# Nanobody design against the Corynebacterium lizhenjunii tail terminator

The binder covers a largely hydrophobic surface of the tail terminator from Corynebacterium lizhenjunii, made of strands, a neighboring helix and the loops that join them. The binder is a 113-residue nanobody, numbered sequentially rather than by an antibody scheme. All structures and effects on binding described here are computed, not measured.

Target sequence (possibly one domain of the protein): MITAIEIVQAGLDGLVHVPVTHHVPRVRPERFVRVDQGPPREITPVADQALVIIQVYAPDDAAGEEWAIETSGLIHGALAHRWFEMGERVFGWEVSQGPHPFPDPDVPDCVRWQLSGTLLFSPTSAG

Starting binder: DVQLQASGGGSVQAGGSLRLSCVASQNVSSFTPLGWYRQVPGSQRERVALIRRGLTGAAGSVEGRFTISRDNAKNSIYLQMNNLKPEDSAVYYCRADTSEEYWGQGTQVTVSS

The predicted pose of the binder on its target:
């Protein structure tokens, strides 16, 4: 079984050059991407969908915010227009919210930009 | 328990067109992912195009030349292949992800220079 988070983490590897994590790291990098998901729903016995939330963290300064905007835009474009290239487990991406500022009150020294969508995917192991 | 029958393959000159068809033995929900794959002998089968609820995707190598579509009334999906190239020569398989991953029997496409 593979999760929507694992699929998106793998798809973002090589697109972004910062850590892509599921949780906010204990020792935080200056810049990183967080991937989270809602509960999956079965489309068919071999196909699921899940809400995926992607958050881009950077330092709270002009360079950090410019980078966060650019990086969230790159991720958004890849998912919205090139999801097919993320692998044969991926059946589609349906945009929910495009990149927008979404501050993290627990990390006040960072800017955070968020985007979300529904990933359609195969959760079963590749044969 | 879905049976898929692929047809429409054949031989064509480079620059030509073909339309592949795949008929399902029973109605398949629009929520089901449906796709076309191709395989050249000695290579892995590769995904060429996918459709689900009107959302489509295609491999970069065929983007703009191949169009997947679906006719729910006929339980069919199609692959319109335009501006064919010799590297498009392969056995083409349709696939439906219903209770299992069901495959059609394949249809040969041969594109000559």
């Amino acid at each position: 079984m593979i999760t929507a988070i694992e699929i998106v983490q793998a798809g973002l590897d090589g697109l972004v050059h910062v850590p892509v994590t599921h949780h906010v790291p204990r020792v935080r990098p200056e810049r990183f991407v967080r991937v989270d998901q809602g509960p999956p729903r079965e489309i068919t016995p071999v196909a699921d969908q899940a809400l995926v939330i992607i958050q881009v963290y950077a330092p709270d300064d002009a360079a950090g915010e410019e980078w966060a905007i650019e990086t969230s835009g790159l991720i958004h474009g890849a998912l919205a227009h090139r999801w097919f290239e993320m692998g044969e487990r991926v059946f589609g991406w349906e945009v929910s919210q495009g990149p927008h500022p979404f501050p993290d009150p627990d990390v006040p020294d960072c800017v955070r930009w968020q985007l979300s969508g529904t990933l359609l995917f195969s959760p079963t192991s590749a044969g | 328990d879905v049976q898929l029958q692929a047809s429409g393959g054949g031989s064509v000159q480079a620059g030509g067109s073909l339309r592949l068809s795949c008929v399902a033995s029973q109605n398949v929900s629009s929520f089901t992912p449906l796709g076309w794959y191709r395989q050249v002998p000695g290579s892995q089968r590769e995904r060429v195009a996918l459709i689900r609820r009107g959302l489509t995707g295609a491999a970069g190598s065929v983007e703009g030349r191949f169009t997947i579509s679906r006719d729910n009334a006929k339980n069919s999906i199609y692959l319109q292949m335009n501006n064919l190239k010799p590297e498009d020569s392969a056995v083409y398989y349709c696939r439906a992800d219903t209770s299992e991953e069901y495959w059609g029997q394949g249809t040969q496409v041969t594109v000559s220079s």

In the starting model, the binder's CDR1 lies over target Ile43, Ala47 and Phe91, while CDR2 covers target Trp83, Phe84, Phe91, Gly92 and Leu120. Binder Arg52 forms a salt bridge with target Glu94. Framework Arg47 hydrogen-bonds to the target backbone at Phe84, Gly87 and Val90, and the CDR3 backbone bonds to target Thr44. Each design below makes its substitutions in the binder, starting from the running best.

1. The first design changes leucine 55 to asparagine, glycine 57 to tyrosine and threonine 98 to lysine, and the predicted result is a large loss of binding relative to the start. Binder Leu55 normally rests on target Trp83 and Gly92, Gly57 grazes target Trp83 and Phe84, and the Thr98 backbone bonds to target Thr44. The variant cannot be placed reliably on the target. Lost hydrophobic contact and added bulk are both plausible causes, but the three substitutions cannot be separated.

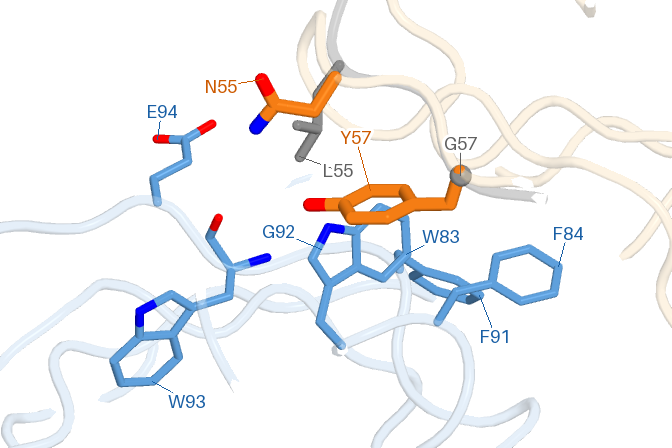
Leucine 55 to asparagine and glycine 57 to tyrosine, laid onto the earlier pose near target Trp83, Phe84 and Gly92, with old side chains gray, new ones orange and target residues blue. In every panel, a dashed line is a polar contact in that particular model; the text follows the consensus of the predictions, so the two can differ.

2. When threonine 98 to arginine is introduced alone, predicted binding declines. Arg98 only brushes target Thr44, Pro45 and Val46. Both it and binder Asp97 lose their backbone hydrogen bonds to Thr44, although Asp97 picks up contact with Val46. The long side chain probably keeps CDR3 from lying close against this strand.

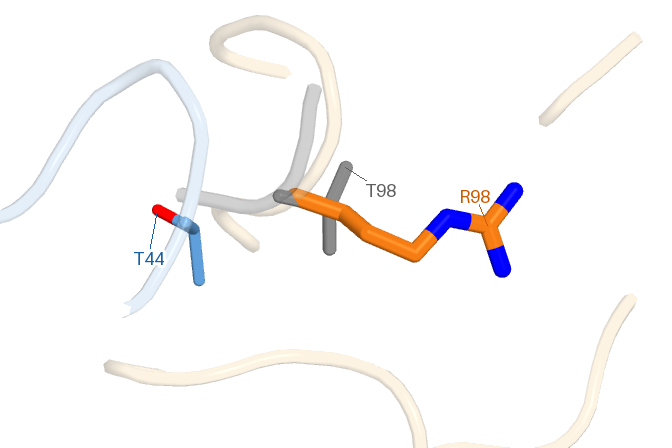
Threonine 98 to arginine, beside target Thr44.

3. With leucine 50 to isoleucine, glycine 57 to arginine and aspartate 97 to glycine, the modelled interaction is greatly weakened. The binder moves to a different pose. Position 50 leaves target Trp83, Phe84 and Phe91 for Asp13, while Arg57 bonds to the backbone of target Ala10 and lies against Asp13 and Gly14. Gly97 has no lasting contact. The original site appears to be disrupted, though no single substitution can be blamed.

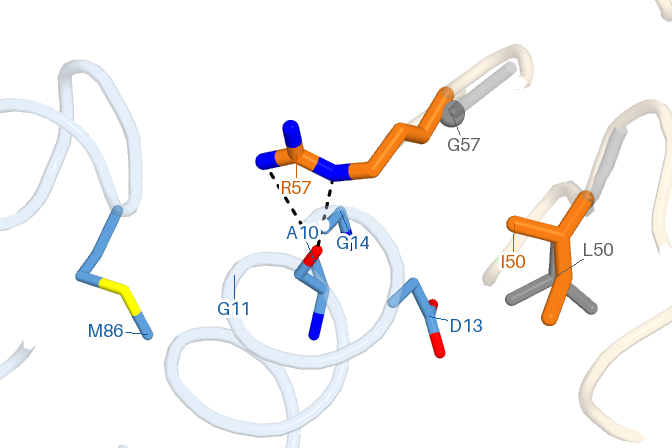
Glycine 57 to arginine and leucine 50 to isoleucine, with the old binder laid onto the new pose near target Ala10, Asp13 and Gly14.

4. For aspartate 97 to serine, the predicted outcome is a large loss of affinity. Binder Asp97 bonds to target Thr44 through its backbone, which serine could do equally well in principle, yet no dependable pose emerges. The contacts do not explain this, and an effect on the shape of CDR3 is only a possibility.

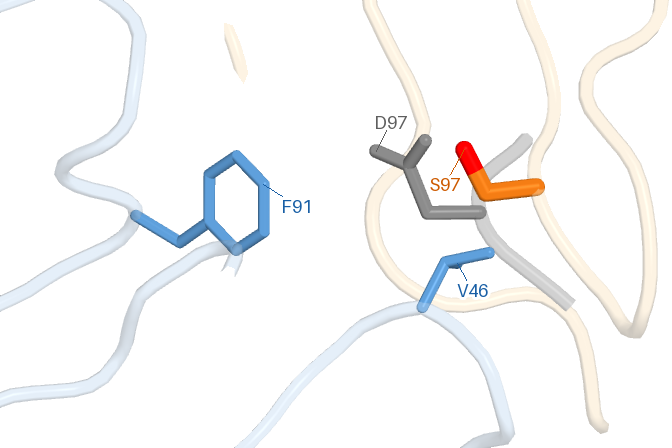
Aspartate 97 to serine, with target Val46 and Phe91.

5. Threonine 98 to serine is predicted to enhance binding. Ser98 keeps the backbone hydrogen bond to target Thr44, and binder Asp97 now also rests against target Phe91. Removing a methyl group may let the loop settle closer, which agrees with the poorer result for arginine here. This design becomes the running best.

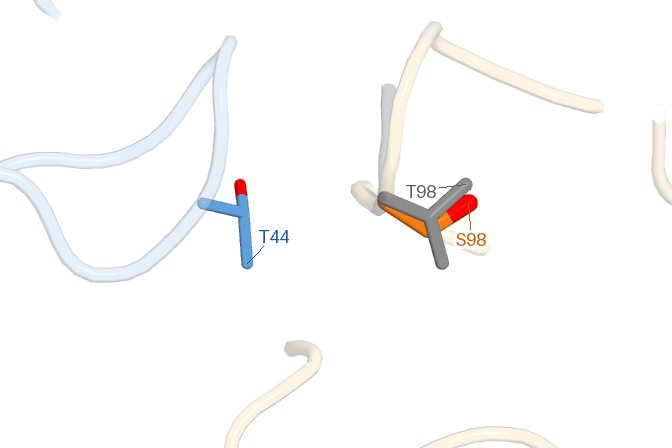
Threonine 98 to serine, beside target Thr44.

6. Arginine 52 to isoleucine gives a predicted gain in binding over the running best. Arg52 lies against target Ile43 and Leu120, and Ile52 keeps only the Leu120 contact. Next door, binder Arg53 gains a hydrogen bond to target Gln49 and a salt bridge with Glu94, the partner of Arg52 in the starting model. Binder Glu101 also bonds to target Ser125, while binder Arg47 gives up a backbone bond to target Glu88. A compact hydrophobic residue seems to suit this spot while leaving the polar partners to Arg53. The substitution is carried forward.

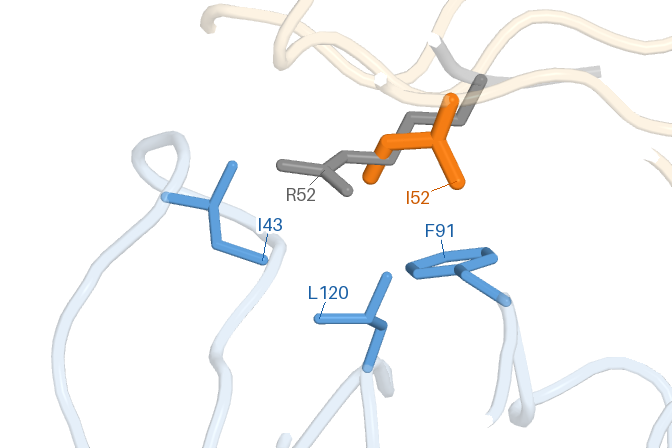
Arginine 52 to isoleucine, among target Ile43, Phe91 and Leu120.

7. When leucine 50 to proline, glycine 57 to phenylalanine and aspartate 97 to asparagine are introduced, predicted binding falls steeply. In the running best, Leu50 sits on target Trp83 and Phe91, Gly57 skims Trp83 and Phe84, and Asp97 meets target Thr44 and Phe91. The variant has no credible placement. Proline may distort the binder strand and phenylalanine may crowd the target helix, but neither is tested alone.

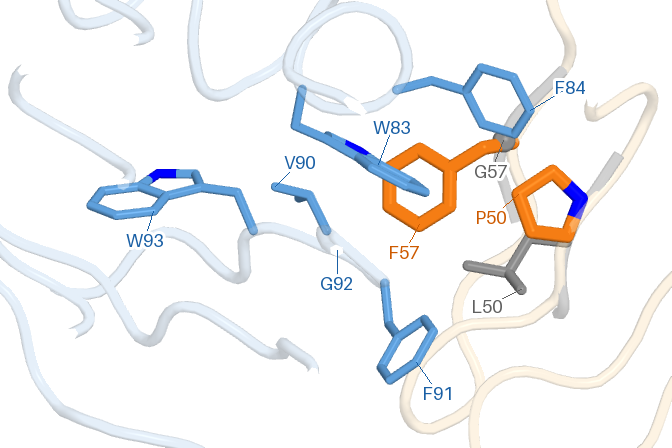
Glycine 57 to phenylalanine and leucine 50 to proline, laid onto the earlier pose near target Trp83, Phe84 and Phe91.

8. In the threonine 32 to alanine variant, the computed interaction is weakened. Thr32 hardly reaches target Thr44, whereas Ala32 forms a backbone hydrogen bond to it. Binder Ile52, Arg53 and Ala59 also gain contacts with target Phe91, Ile43 and Phe84, respectively. However, binder Asp97 loses its hold on Thr44 and Phe91, and binder Pro33 leaves target Ala47. The new contacts apparently do not make up for those losses.

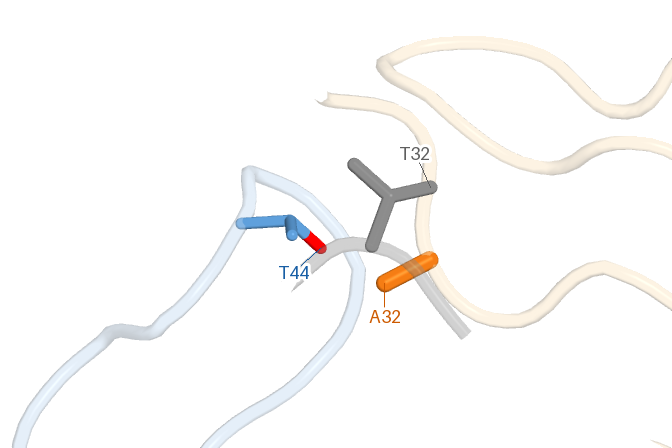
Threonine 32 to alanine, beside target Thr44.

9. For isoleucine 52 to leucine, alanine 58 to leucine and serine 99 to valine, the prediction is a large drop in affinity. Leu52 adds target Phe91 to its Leu120 contact, Val99 settles against target Pro45, and position 58 stays marginal near target Phe84 and Glu85. Meanwhile binder Phe31 shifts from target Ile43 to Thr44, Pro33 leaves target Ala47, and the salt bridge from Arg53 to target Glu94 breaks. Together, the substitutions seem to add local hydrophobic contact at the expense of the wider fit.

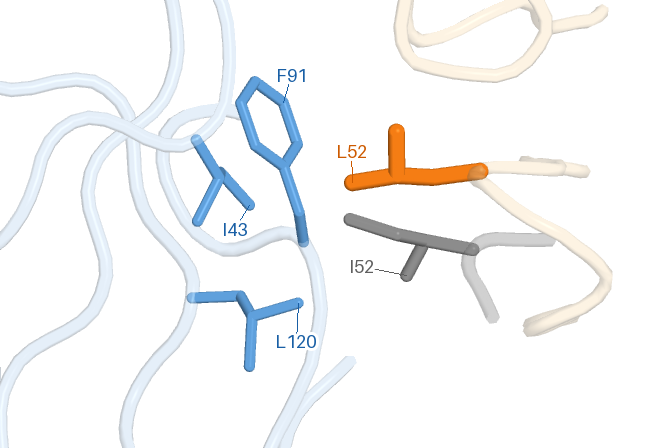
Isoleucine 52 to leucine, among target Ile43, Phe91 and Leu120.

10. Proline 33 to glycine, leucine 50 to asparagine and arginine 53 to phenylalanine are together predicted to reduce binding severely. They remove the side chains covering target Ala47, Trp83 and Phe91, along with the arginine that engages target Gln49, Glu94 and Leu120. The model offers no trustworthy pose, and any of the three losses could contribute.

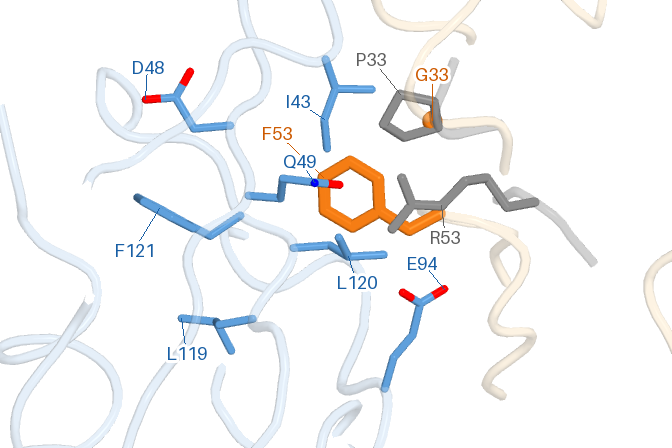
Arginine 53 to phenylalanine and proline 33 to glycine, laid onto the earlier pose near target Ile43, Gln49, Glu94 and Leu120.

11. For serine 99 to alanine, computed binding is about level with the running best. Either residue only grazes target Pro45 and Val46, so the hydroxyl probably contributes little. The running best keeps its serine.

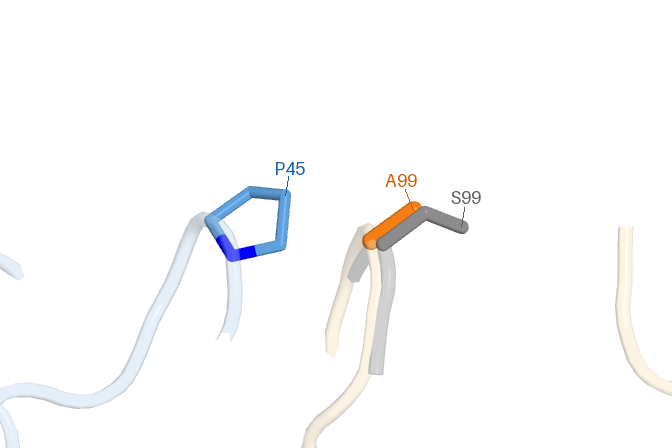
Serine 99 to alanine, beside target Pro45.

12. When leucine 55 to valine, alanine 58 to aspartate and alanine 59 to glycine are introduced, predicted binding declines sharply. Val55 loses the leucine's contacts with target Trp83 and Gly92, perhaps because it is too short, while positions 58 and 59 remain peripheral near target Phe84. Binder Thr32, Ile52 and Arg53 find new contacts, but Phe31 leaves target Ile43, Pro33 leaves target Ala47 and the salt bridge to target Glu94 disappears. The effect belongs to the combination.

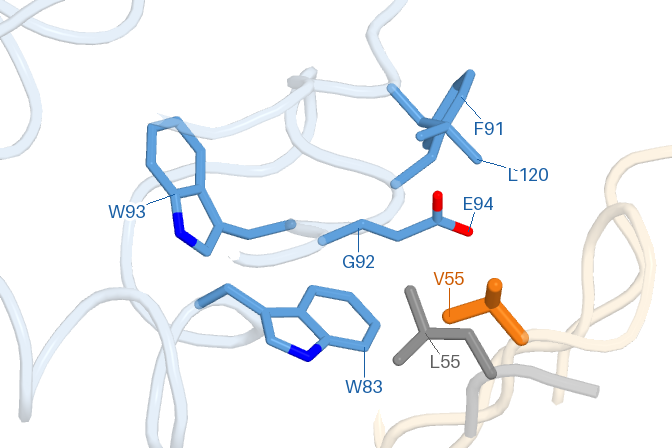
Leucine 55 to valine, near target Trp83, Gly92 and Trp93.

13. In the leucine 55 to methionine variant, the modelled interaction is weaker. Met55 keeps target Gly92 but trades Trp83 for Glu94 and Leu120. Binder Ala59 gains target Phe84, yet Phe31 loses target Ile43, and both Asp97 and Ser98 lose their bonds to target Thr44. Leucine's branched shape likely fits against Trp83 in a way that helps seat the whole binder.

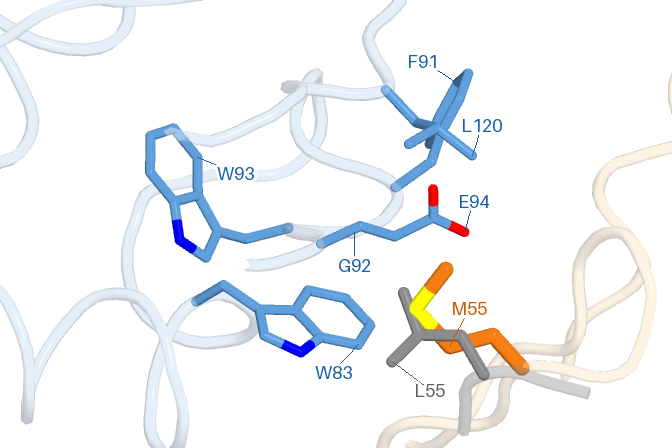
Leucine 55 to methionine, near target Trp83, Gly92, Glu94 and Leu120.

14. For phenylalanine 31 to valine, leucine 50 to valine and threonine 56 to serine, the predicted outcome is a gain of affinity. Val31 still covers target Ile43, Val50 keeps target Trp83 while exchanging Phe91 for Phe84, and position 56 still just grazes Trp83. Binder Ile52 now meets Phe91, Leu55 adds target Trp93, and Arg47 recovers its backbone bond to target Glu88. The smaller side chains may allow a closer fit, though none can be credited individually. All three enter the running best.

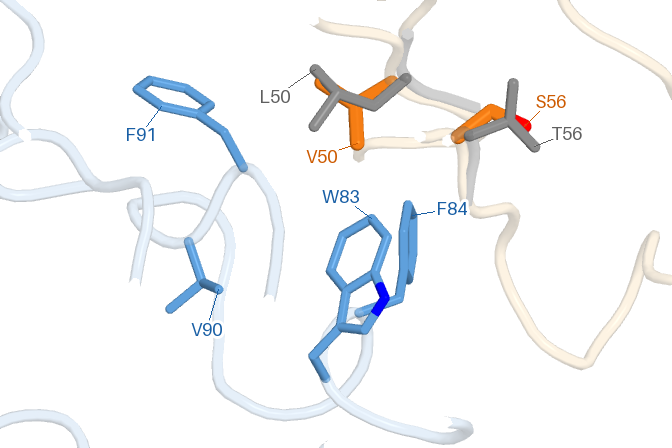
Leucine 50 to valine and threonine 56 to serine, near target Trp83, Phe84 and Phe91.

15. Aspartate 97 to methionine is predicted to make little difference to binding. Met97 preserves the backbone bond to target Thr44 and the contact with Phe91, and adds target Val46. The negative charge therefore seems dispensable in this background, so charge is a doubtful explanation for the earlier serine result. The running best retains aspartate.

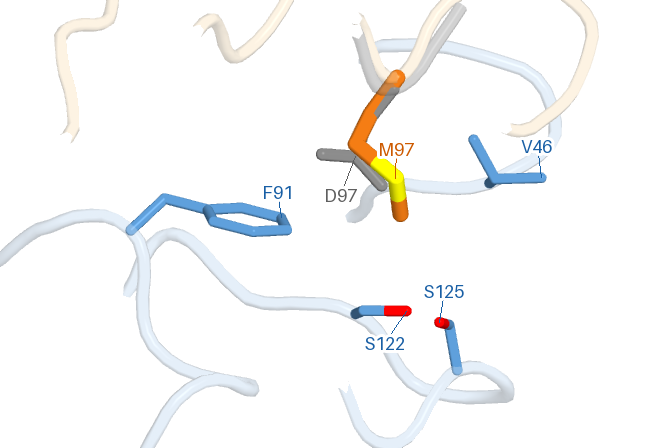
Aspartate 97 to methionine, near target Val46 and Phe91.

16. Glutamate 100 to proline gives a large predicted loss of binding relative to the running best. Glu100 makes only a glancing contact with target Val46, and Pro100 makes no consistent one. Binder Asp97 slips from target Thr44 and Phe91 onto Val46, Val31 picks up Thr44, and Leu55 leaves target Trp83. Proline's constrained backbone probably reshapes CDR3, with effects across the interface.

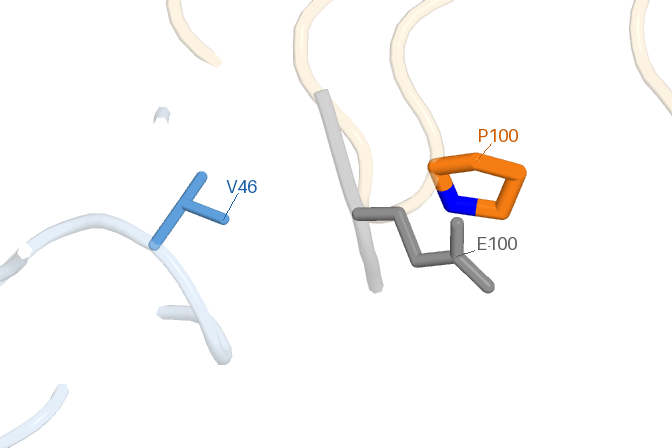
Glutamate 100 to proline, beside target Val46.

17. When glutamate 101 to aspartate is introduced, computed binding declines steeply. The charge is unchanged, but the hydrogen bond to target Ser125 is gone, presumably because aspartate is one methylene too short. Binder Asp97 also loses target Thr44 and Phe91, and Leu55 shifts from target Trp83 toward Glu94.

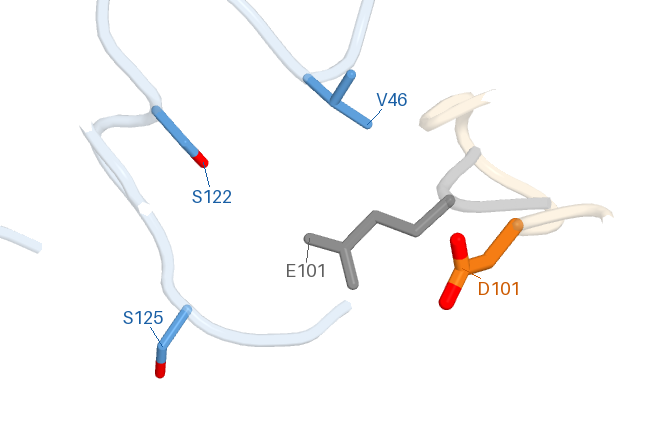
Glutamate 101 to aspartate, near target Val46, Ser122 and Ser125.

18. In the alanine 59 to tryptophan variant, the predicted interaction is much weaker. Both residues lie against target Phe84, so the contacts do not account for the drop. The large ring may simply be hard to fit beside the target helix.

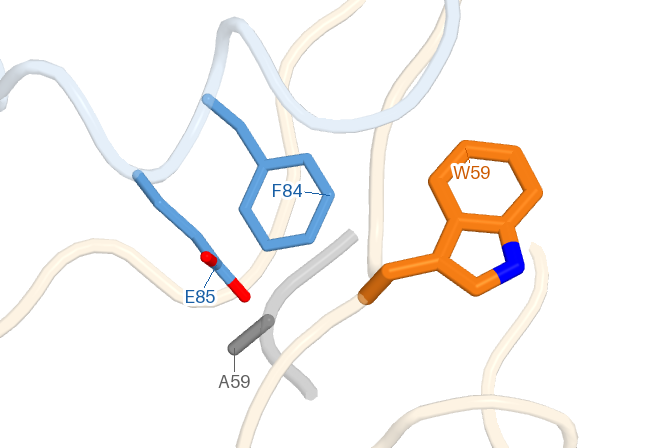
Alanine 59 to tryptophan, beside target Phe84 and Glu85.

Design 14 is the best overall. It combines phenylalanine 31 to valine, leucine 50 to valine, arginine 52 to isoleucine, threonine 56 to serine and threonine 98 to serine. Its interface is modelled with confidence, and its predicted binding is far better than that of the starting binder.

Final binder: DVQLQASGGGSVQAGGSLRLSCVASQNVSSVTPLGWYRQVPGSQRERVAVIIRGLSGAAGSVEGRFTISRDNAKNSIYLQMNNLKPEDSAVYYCRADSSEEYWGQGTQVTVSS

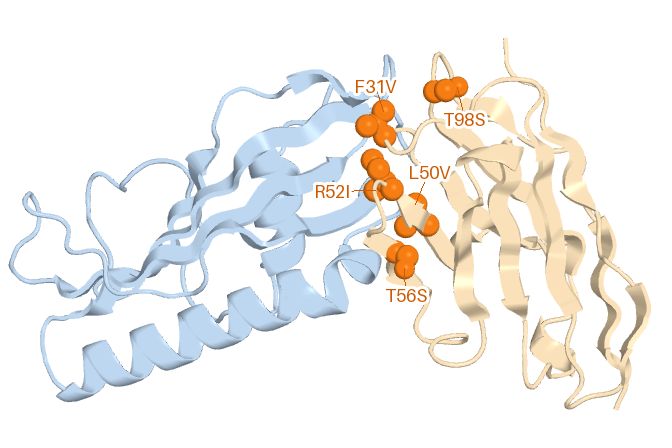
The whole final complex, with the target pale blue, the binder pale orange and the side chains that differ from the start shown as orange spheres.

## What the target wants from a binder

The predictions favor modestly sized hydrophobic side chains over the target's nonpolar surface. Binder Val31 covers target Ile43, Pro33 covers Ala47 and Phe91, Val50 covers Trp83 and Phe84, and Ile52 covers Ile43, Phe91 and Leu120. Leucine is the preferred residue at binder position 55, against target Trp83, Gly92 and Trp93, and alanine is preferred to tryptophan at position 59, against target Phe84.

Around this core, the favored design has polar groups with enough reach. Binder Arg47 bonds to the target backbone at Phe84, Gly87, Glu88 and Val90, Arg53 pairs with target Gln49 and Glu94, and Glu101 reaches target Ser125. The backbone of binder positions 97 and 98 holds target Thr44, with aspartate or methionine at 97 and a small serine at 98.

The predictions disfavor alanine at binder position 32, methionine at 55, serine at 97, arginine at 98, proline at 100 and aspartate at 101. Large residues at 57 also fare badly, although they appear only in combinations. Added contacts are not expected to help when they come at the cost of the CDR3 bonds to target Thr44, the cover over Trp83 or the salt bridge to Glu94.